A phenylalanine juts from a helix of the target, a phosphopantetheine-binding protein from Nocardiopsis, with aliphatic side chains beside it and acidic ones around the edges of the site. A 94-residue minibinder lays its third and fourth helices across this surface. Every structure and binding outcome here is a computed prediction, and none has been measured in an experiment.

Target sequence: MFDKDDVRTRIVEFLGEIYPDRDDISITLRMTDLDSFGIVQLLLALEEHYDVAVLEEMSRFQGEGLEQFADFFSGIGVDTAPAATE

Starting binder: SDEAERELIEAQLEALEEIEESSDEYTTEELEEKLEEVLDRLEESENPEVRRARRQVAKALETIFKRYGNSEIARRLILIFIDYLIELLRRLLQ

Predicted starting complex, target first:
């Protein structure tokens, strides 16, 4: 499990890099406020930074917001990077 | 020049649209190769938005194959990248 505050900070930082011209980047955004490529870039950045596989787990995420996603992602990071897949 | 840039964008948009239309005829590896050909051509673009998009897609593509290999996940993501580039290039030609 990763530190939730660190995960939230990293998400906002990565989104700022992905969308350098947006001024509404914050942890309060919804996933539907992002386009599919932006979401993929975020997921890949998180996977690389935290060395976990999150793309296979996205079907289990039930929330709508980035804050809920950060909480979900924090739970993936324990040495239990899921052997159970997708 | 503006004319050369427009011709470059139009050519790559046409290529991407053909790849998307015929995507069920290609393996994942073939889709990746076709997308990489487009990315190589887009390196010639002088438009800052195109250059940034090219770098982002190229990095994402490299990361996907490193982490997921030649997989159905990689295939689905490549199709997302192709669609993103199509929408970008269409907007630039308006």
């Amino acid at each position: 499990m990763f530190d939730k505050d660190d995960v939230r900070t990293r998400i906002v930082e990565f989104l700022g890099e992905i969308y350098p011209d947006r001024d509404d980047i914050s942890i309060t955004l919804r996933m539907t406020d992002l386009d599919s490529f932006g979401i993929v870039q975020l997921l890949l950045a998180l996977e690389e930074h935290y060395d976990v596989a999150v793309l296979e787990e996205m079907s289990r995420f039930q929330g709508e917001g980035l804050e809920q996603f950060a909480d979900f992602f924090s739970g993936i990071g324990v040495d239990t990077a899921p052997a159970a897949t997708e | 020049s503006d004319e050369a840039e427009r011709e470059l964008i139009e050519a790559q948009l046409e290529a991407l649209e053909e790849i998307e239309e015929s995507s069920d005829e290609y393996t994942t590896e073939e889709l990746e190769e076709k997308l990489e050909e487009v990315l190589d051509r887009l390196e010639e673009s002088e438009n800052p938005e195109v250059r940034r998009a090219r770098r982002q897609v190229a990095k994402a593509l490299e990361t996907i194959f490193k982490r997921y290999g030649n997989s159905e996940i990689a295939r689905r993501l490549i199709l997302i990248f192709i669609d993103y580039l199509i929408e970008l290039l269409r907007r630039l030609l308006q």

At the start, the target's Phe37 is surrounded by the binder's Gln56, Val57, Ala60, Phe81 and Tyr84, while the target's Val40 and Leu44 extend the nonpolar patch. Each candidate mutates the binder and is compared with the reference, meaning the best design so far.

The binder's Ile73, on helix 4, rests against the target's Glu56. Would passing over I73M mean missing a better binder?

Result: Yes, it is predicted to bind better, and it becomes the reference. Met73 keeps the contact with Glu56 and also reaches the target's Leu55, probably because its longer, more flexible side chain can cover more nonpolar surface.

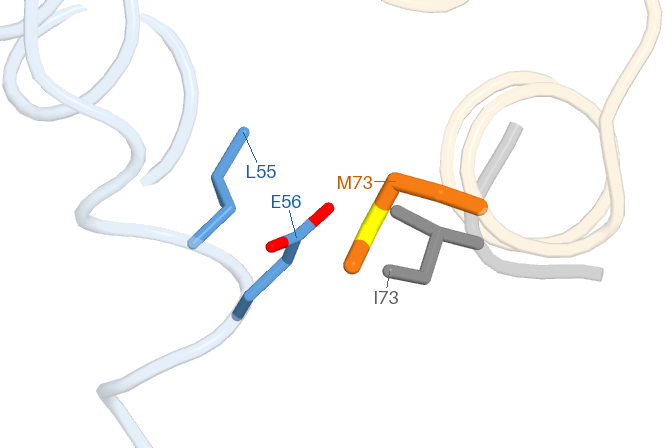
I73M is shown with the target's Leu55 and Glu56, the old side chain in gray, the new one in orange and target residues in blue. Dashes in these pictures mark polar contacts in a single prediction; some don't hold up in repeat predictions, and the text doesn't count them.

On helix 3, the binder's Arg67 forms a salt bridge with the target's Glu47 and a hydrogen bond to the backbone of its Val52. The binder's Leu77, on helix 4, touches the target's Val40 and Leu55. Where does R67M with L77I land relative to the reference?

Result: Far below it in predicted binding. Ile77 keeps the same partners, while Met67 touches Glu47 and Val52 without either polar bond. Losing those bonds is a plausible cause, though the two mutations are not separated here.

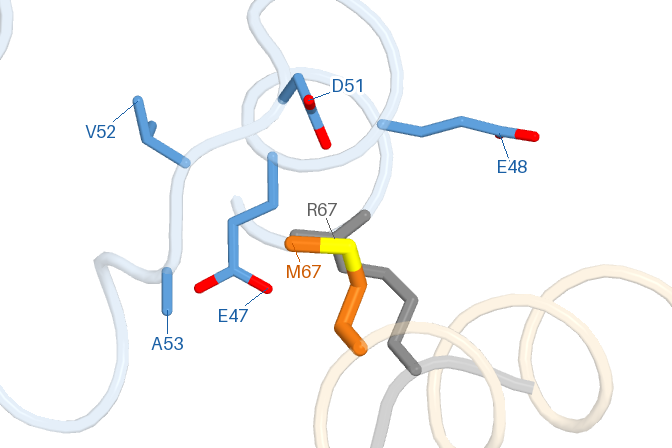
R67M is shown with the target's Glu47, Glu48, Asp51, Val52 and Ala53.

The binder's Phe81, on helix 4, lies against the target's Phe37 and Val40, and binder Arg67 pairs with target Glu47. Would R67E with F81R make binding worse or better?

Result: Far worse, by prediction. The binder cannot be placed on the target with confidence, so there are no new contacts to read. An acid facing acids could be responsible, as could a charge on a nonpolar patch.

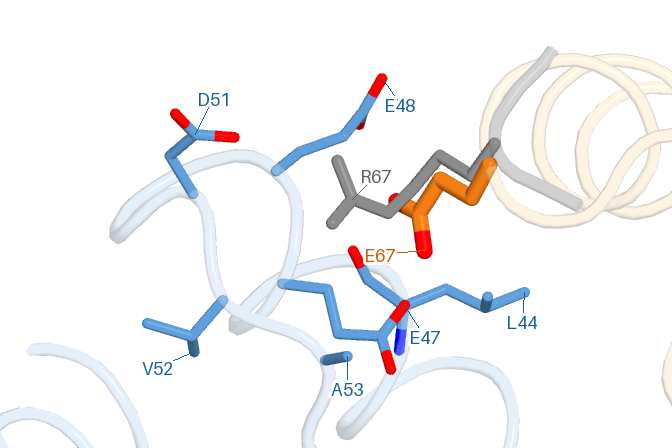
R67E, with the candidate laid onto the reference pose, is shown with the target's Leu44, Glu47, Glu48, Asp51, Val52 and Ala53.

L77A shortens the binder side chain that touches the target's Val40 and Leu55. How would you characterise its effect on binding?

Result: Predicted binding is about the same, and the reference keeps Leu77. Ala77 makes no consistent contact with the target, which suggests that the leucine's packing contributes little.

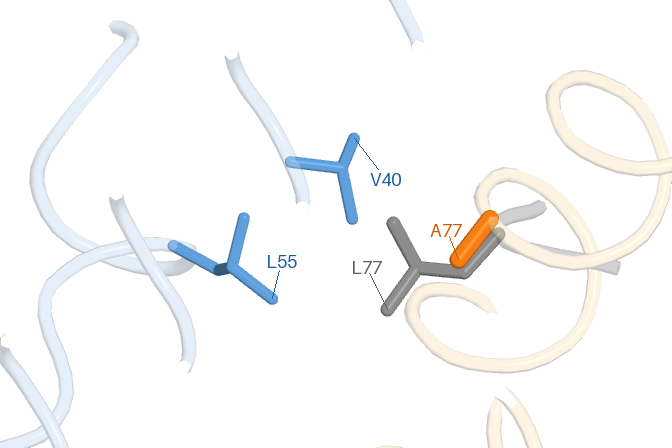
L77A is shown with the target's Val40 and Leu55.

R67E, now alone, reverses the charge of the binder residue bonded to the target's Glu47 and Val52. Is binding lost?

Result: Yes, predicted binding falls sharply, again with no reliable placement. This mutation is damaging enough without F81R, most likely because glutamate gives up arginine's bonds and repels the target's Glu47, Glu48 and Asp51.

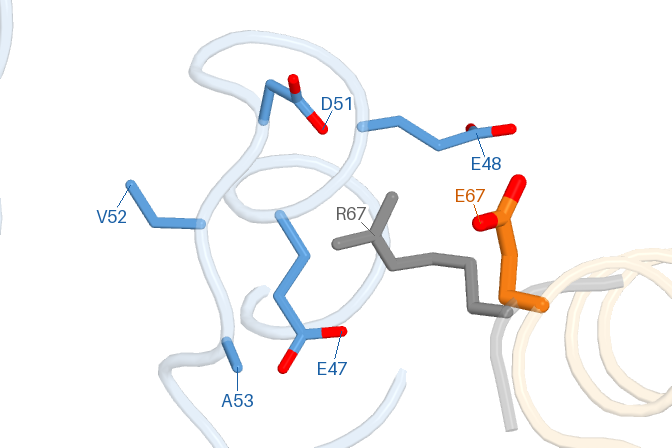
R67E, overlaid on the reference pose, is shown with the target's Glu47, Glu48, Asp51, Val52 and Ala53.

The binder's small Ala60, on helix 3, sits against the target's Phe37. Would dropping A60R mean missing a better binder?

Result: No, it is expected to bind about as well, and it is not kept. Arg60 hydrogen-bonds to the target's Gln41 and touches its Leu44, but leaves Phe37. Binder Arg67 also gains a salt bridge to target Asp51. New contacts need not add up to a net gain.

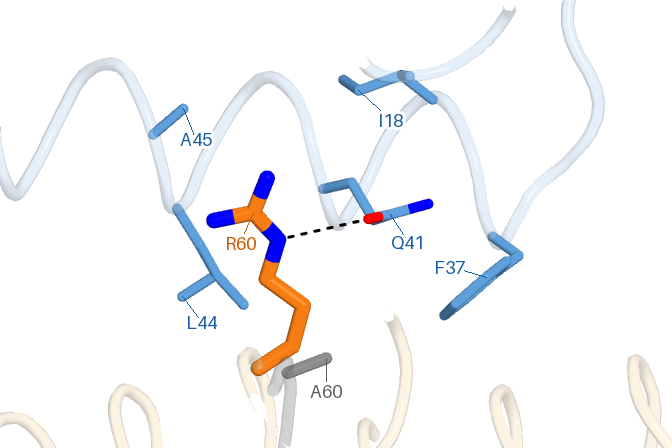
A60R is shown with the target's Ile18, Phe37, Gln41, Leu44 and Ala45.

The binder's Lys66, on helix 3, forms a salt bridge with the target's Glu48, and binder Tyr84, on helix 4, meets target Phe37. Where does K66R with Y84H stand against the reference?

Result: Above it in predicted binding, so both mutations are carried forward. Arg66 and His84 keep their predecessors' partners, and binder Arg67 adds a hydrogen bond to the backbone of target Glu47. These contacts do not reveal which mutation helps.

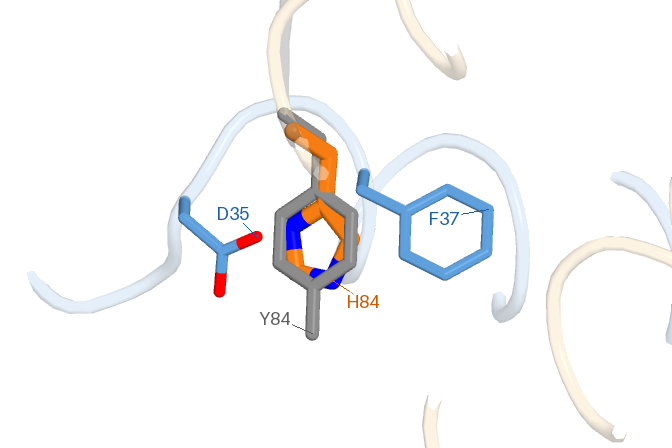
Y84H is shown with the target's Asp35 and Phe37.

On helix 3, the binder's Arg52 touches Pro20 and pairs with Asp21 in a target loop. Further along, binder Tyr68 hydrogen-bonds to the target's Glu47 and lies against its Leu55 and Glu56. Would R52V with Y68F weaken or strengthen binding?

Result: Predicted binding is much weaker. Val52 has no stable contact, and Phe68 lacks the hydroxyl that bonded to Glu47. The binder's Gln56, Ala60 and Thr63 each lose an interaction too, so the pair may loosen the seating of helix 3.

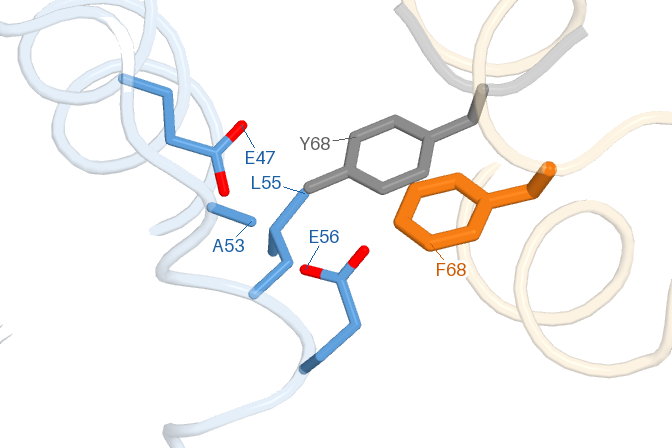
Y68F is shown with the target's Glu47, Ala53, Leu55 and Glu56.

R67Q puts a neutral, polar residue in place of the binder arginine that bonds to the target's Glu47 and Val52. What is the effect on binding?

Result: It is impaired in the prediction. Gln67 still touches Glu47, but the salt bridge and backbone hydrogen bonds are gone. Polarity alone seems a poor substitute for arginine's charge and reach.

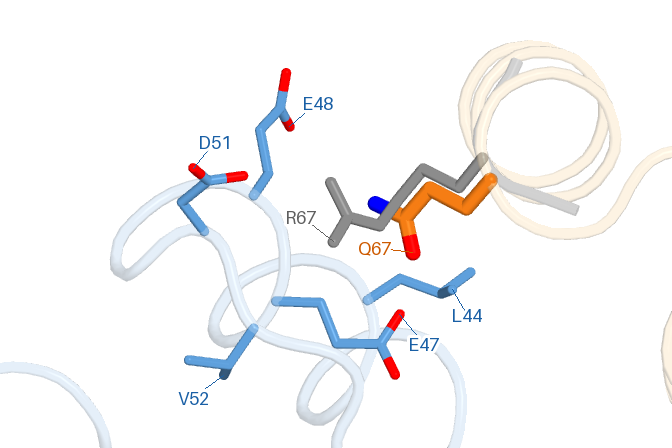
R67Q is shown with the target's Leu44, Glu47, Glu48, Asp51 and Val52.

The binder's Ile64, on helix 3, contacts the target's Leu44, while binder Tyr68 meets target Glu47, Leu55 and Glu56. Is binding lost with I64L and Y68R?

Result: No, predicted binding improves, and both mutations join the reference. Leu64 only grazes Leu44, but Arg68 forms salt bridges with Glu47 and Glu56, and binder Arg67 gains one with target Asp51. Better charge pairing is the likely reason, although neither mutation is tested alone.

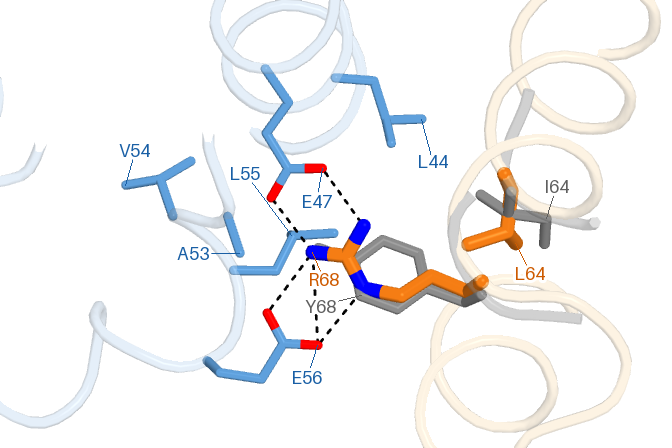
Y68R and I64L are shown with the target's Leu44, Glu47, Ala53, Val54, Leu55 and Glu56.

R52Y places an aromatic ring where the binder's arginine meets the target's Pro20 and Asp21. Would leaving it out mean missing a better binder?

Result: No, predicted binding declines. Tyr52 stays on Pro20 and trades the salt bridge for a hydrogen bond to the backbone of target Glu17. The rigid ring may suit this edge less well, but the contacts do not settle the cause.

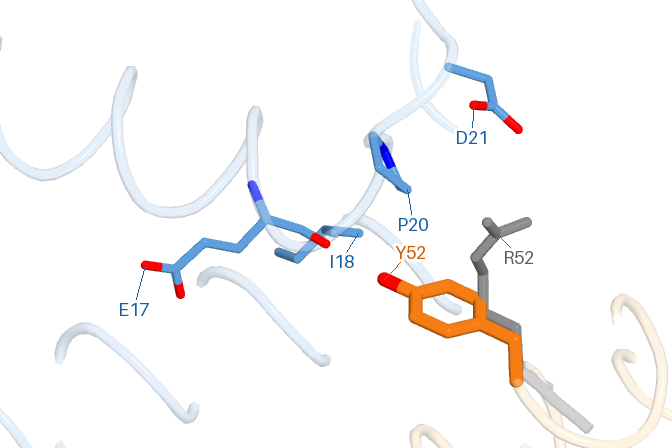
R52Y is shown with the target's Glu17, Ile18, Pro20 and Asp21.

The binder's Val57, on helix 3, touches the target's Phe37, and binder Met73 covers target Leu55 and Glu56. Where does V57I with M73L land?

Result: Below the reference in predicted binding. Both new residues keep the same partners. Among several shifts elsewhere, binder Ala60 leaves Phe37 and binder Gln56 leaves target Gln41. The bulkier Ile57 may crowd its neighbours, but Leu73 could also be responsible.

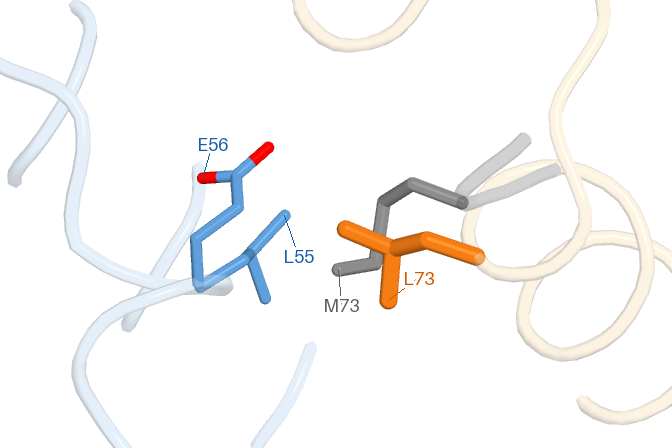
M73L is shown with the target's Leu55 and Glu56.

R52Q removes the charge from the binder side chain that rests on the target's Pro20 and pairs with its Asp21. Would binding be worse or better?

Result: Neither, as modelled, and Arg52 stays. Gln52 keeps the Pro20 contact without the salt bridge. That bridge therefore looks dispensable, and its loss alone is unlikely to explain the tyrosine result.

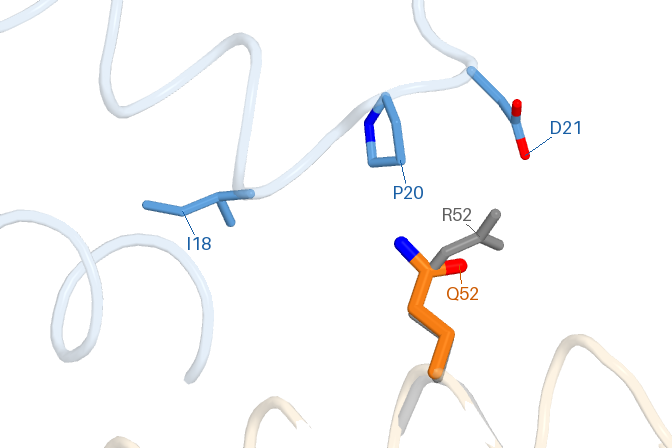
R52Q is shown with the target's Ile18, Pro20 and Asp21.

The binder's Arg67 now has salt bridges to the target's Glu47, Glu48 and Asp51, while binder Arg52 has one to target Asp21. How would you describe binding after R52K with R67M?

Result: Severely impaired, by prediction. Lys52 only brushes the target's Pro20 and Asp21, and Met67 lies against Glu47 and Glu48 without polar bonds. Since position 52 tolerates glutamine, suspicion falls mainly on Met67, though it is not isolated.

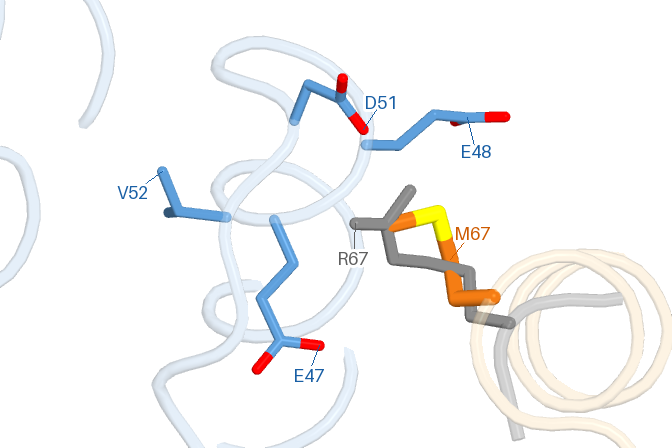
R67M is shown with the target's Glu47, Glu48, Asp51 and Val52.

The binder's Gln56, on helix 3, hydrogen-bonds to the backbone of the target's Ile18 and touches its Phe37 and Gln41. Is binding lost with Q56H?

Result: Yes, predicted binding declines. His56 touches all three residues but makes no hydrogen bond, perhaps because its ring cannot place a donor where glutamine's amide does.

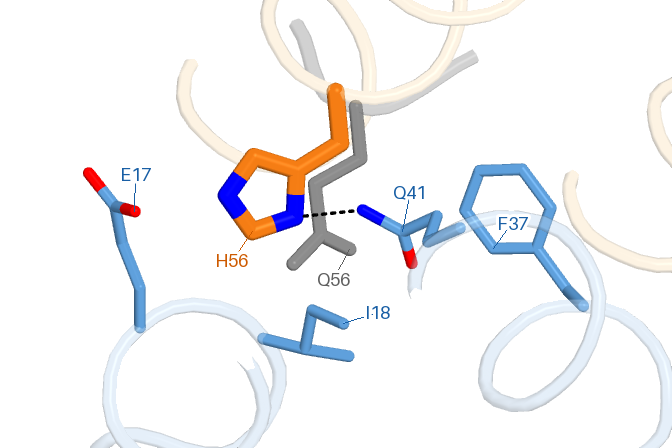
Q56H is shown with the target's Glu17, Ile18, Phe37 and Gln41.

R67H with L77I changes both the binder arginine among the target's Glu47, Glu48 and Asp51 and the binder leucine on target Val40 and Leu55. Would skipping this candidate mean missing a better binder?

Result: No, it is predicted to bind less well. Ile77 keeps its partners, and His67 hydrogen-bonds to Asp51 but forms no salt bridges. The binder's Arg52, Gln56 and Ala60 also lose interactions. Histidine, shorter and mostly neutral, probably cannot replace arginine here, though L77I may contribute.

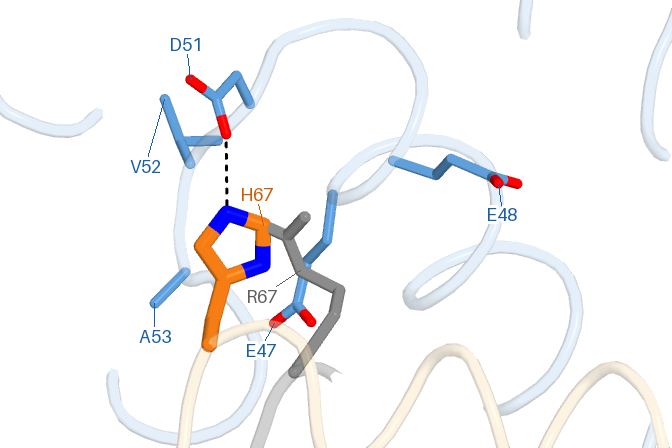
R67H is shown with the target's Glu47, Glu48, Asp51, Val52 and Ala53.

The binder's Arg68 bridges the target's Glu47 and Glu56, and binder His84 rests on target Phe37. Where does R68E with H84R stand relative to the reference?

Result: Far below it in predicted binding, with no dependable placement on the target. Glu68 would plausibly repel the two glutamates, and Arg84 removes a ring from beside Phe37, but their effects cannot be told apart.

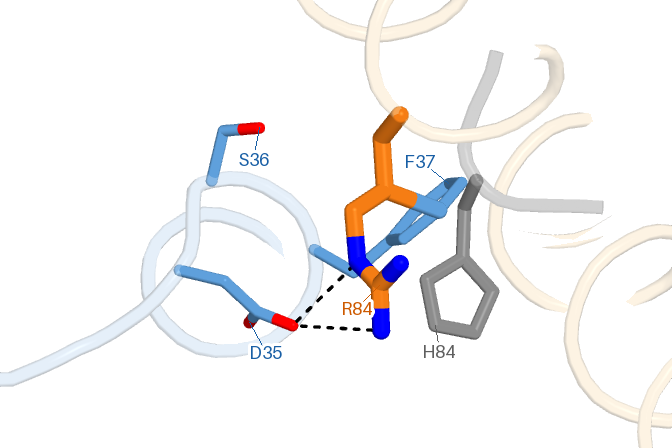
H84R, with the candidate laid onto the reference pose, is shown with the target's Asp35, Ser36 and Phe37.

The best design overall carries I64L, K66R, Y68R, I73M and Y84H. It is predicted to bind far better than the starting binder, and its interface is modelled with confidence.

Final binder: SDEAERELIEAQLEALEEIEESSDEYTTEELEEKLEEVLDRLEESENPEVRRARRQVAKALETLFRRRGNSEMARRLILIFIDHLIELLRRLLQ

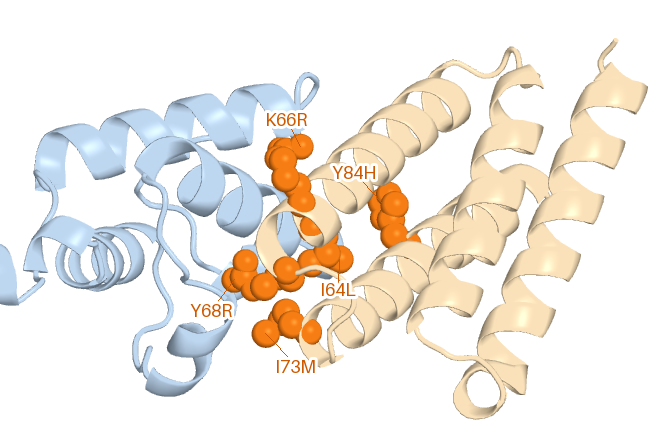
The final complex is shown with the target in pale blue, the binder in pale orange and the side chains that differ from the start as orange spheres.

The predictions favor a binder that brings positive charge to the target's Glu47, Glu48, Asp51 and Glu56. Arginine at binder position 67 has the strongest support, since it combines salt bridges with backbone hydrogen bonds and every candidate that replaces it fares worse. Arginines at 66 and 68 fit the same pattern, although each arrives with a second mutation. The predictions also favor methionine at binder position 73, reaching the target's Leu55, and glutamine at binder position 56, bonding to the backbone of the target's Ile18.

Over the target's Phe37 and Val40, the best design keeps the binder's small Val57 and Ala60, aliphatic Ile80, and the rings of Phe81 and His84, though these are less thoroughly tested. There is some latitude at binder positions 52, 60 and 77, where glutamine, arginine and alanine, respectively, leave predicted binding about the same. The changes to avoid in the binder are an acidic or neutral residue at 67, tyrosine at 52 and histidine at 56, and, on the weaker evidence of paired mutations, an acid at 68 or arginine at 81 or 84.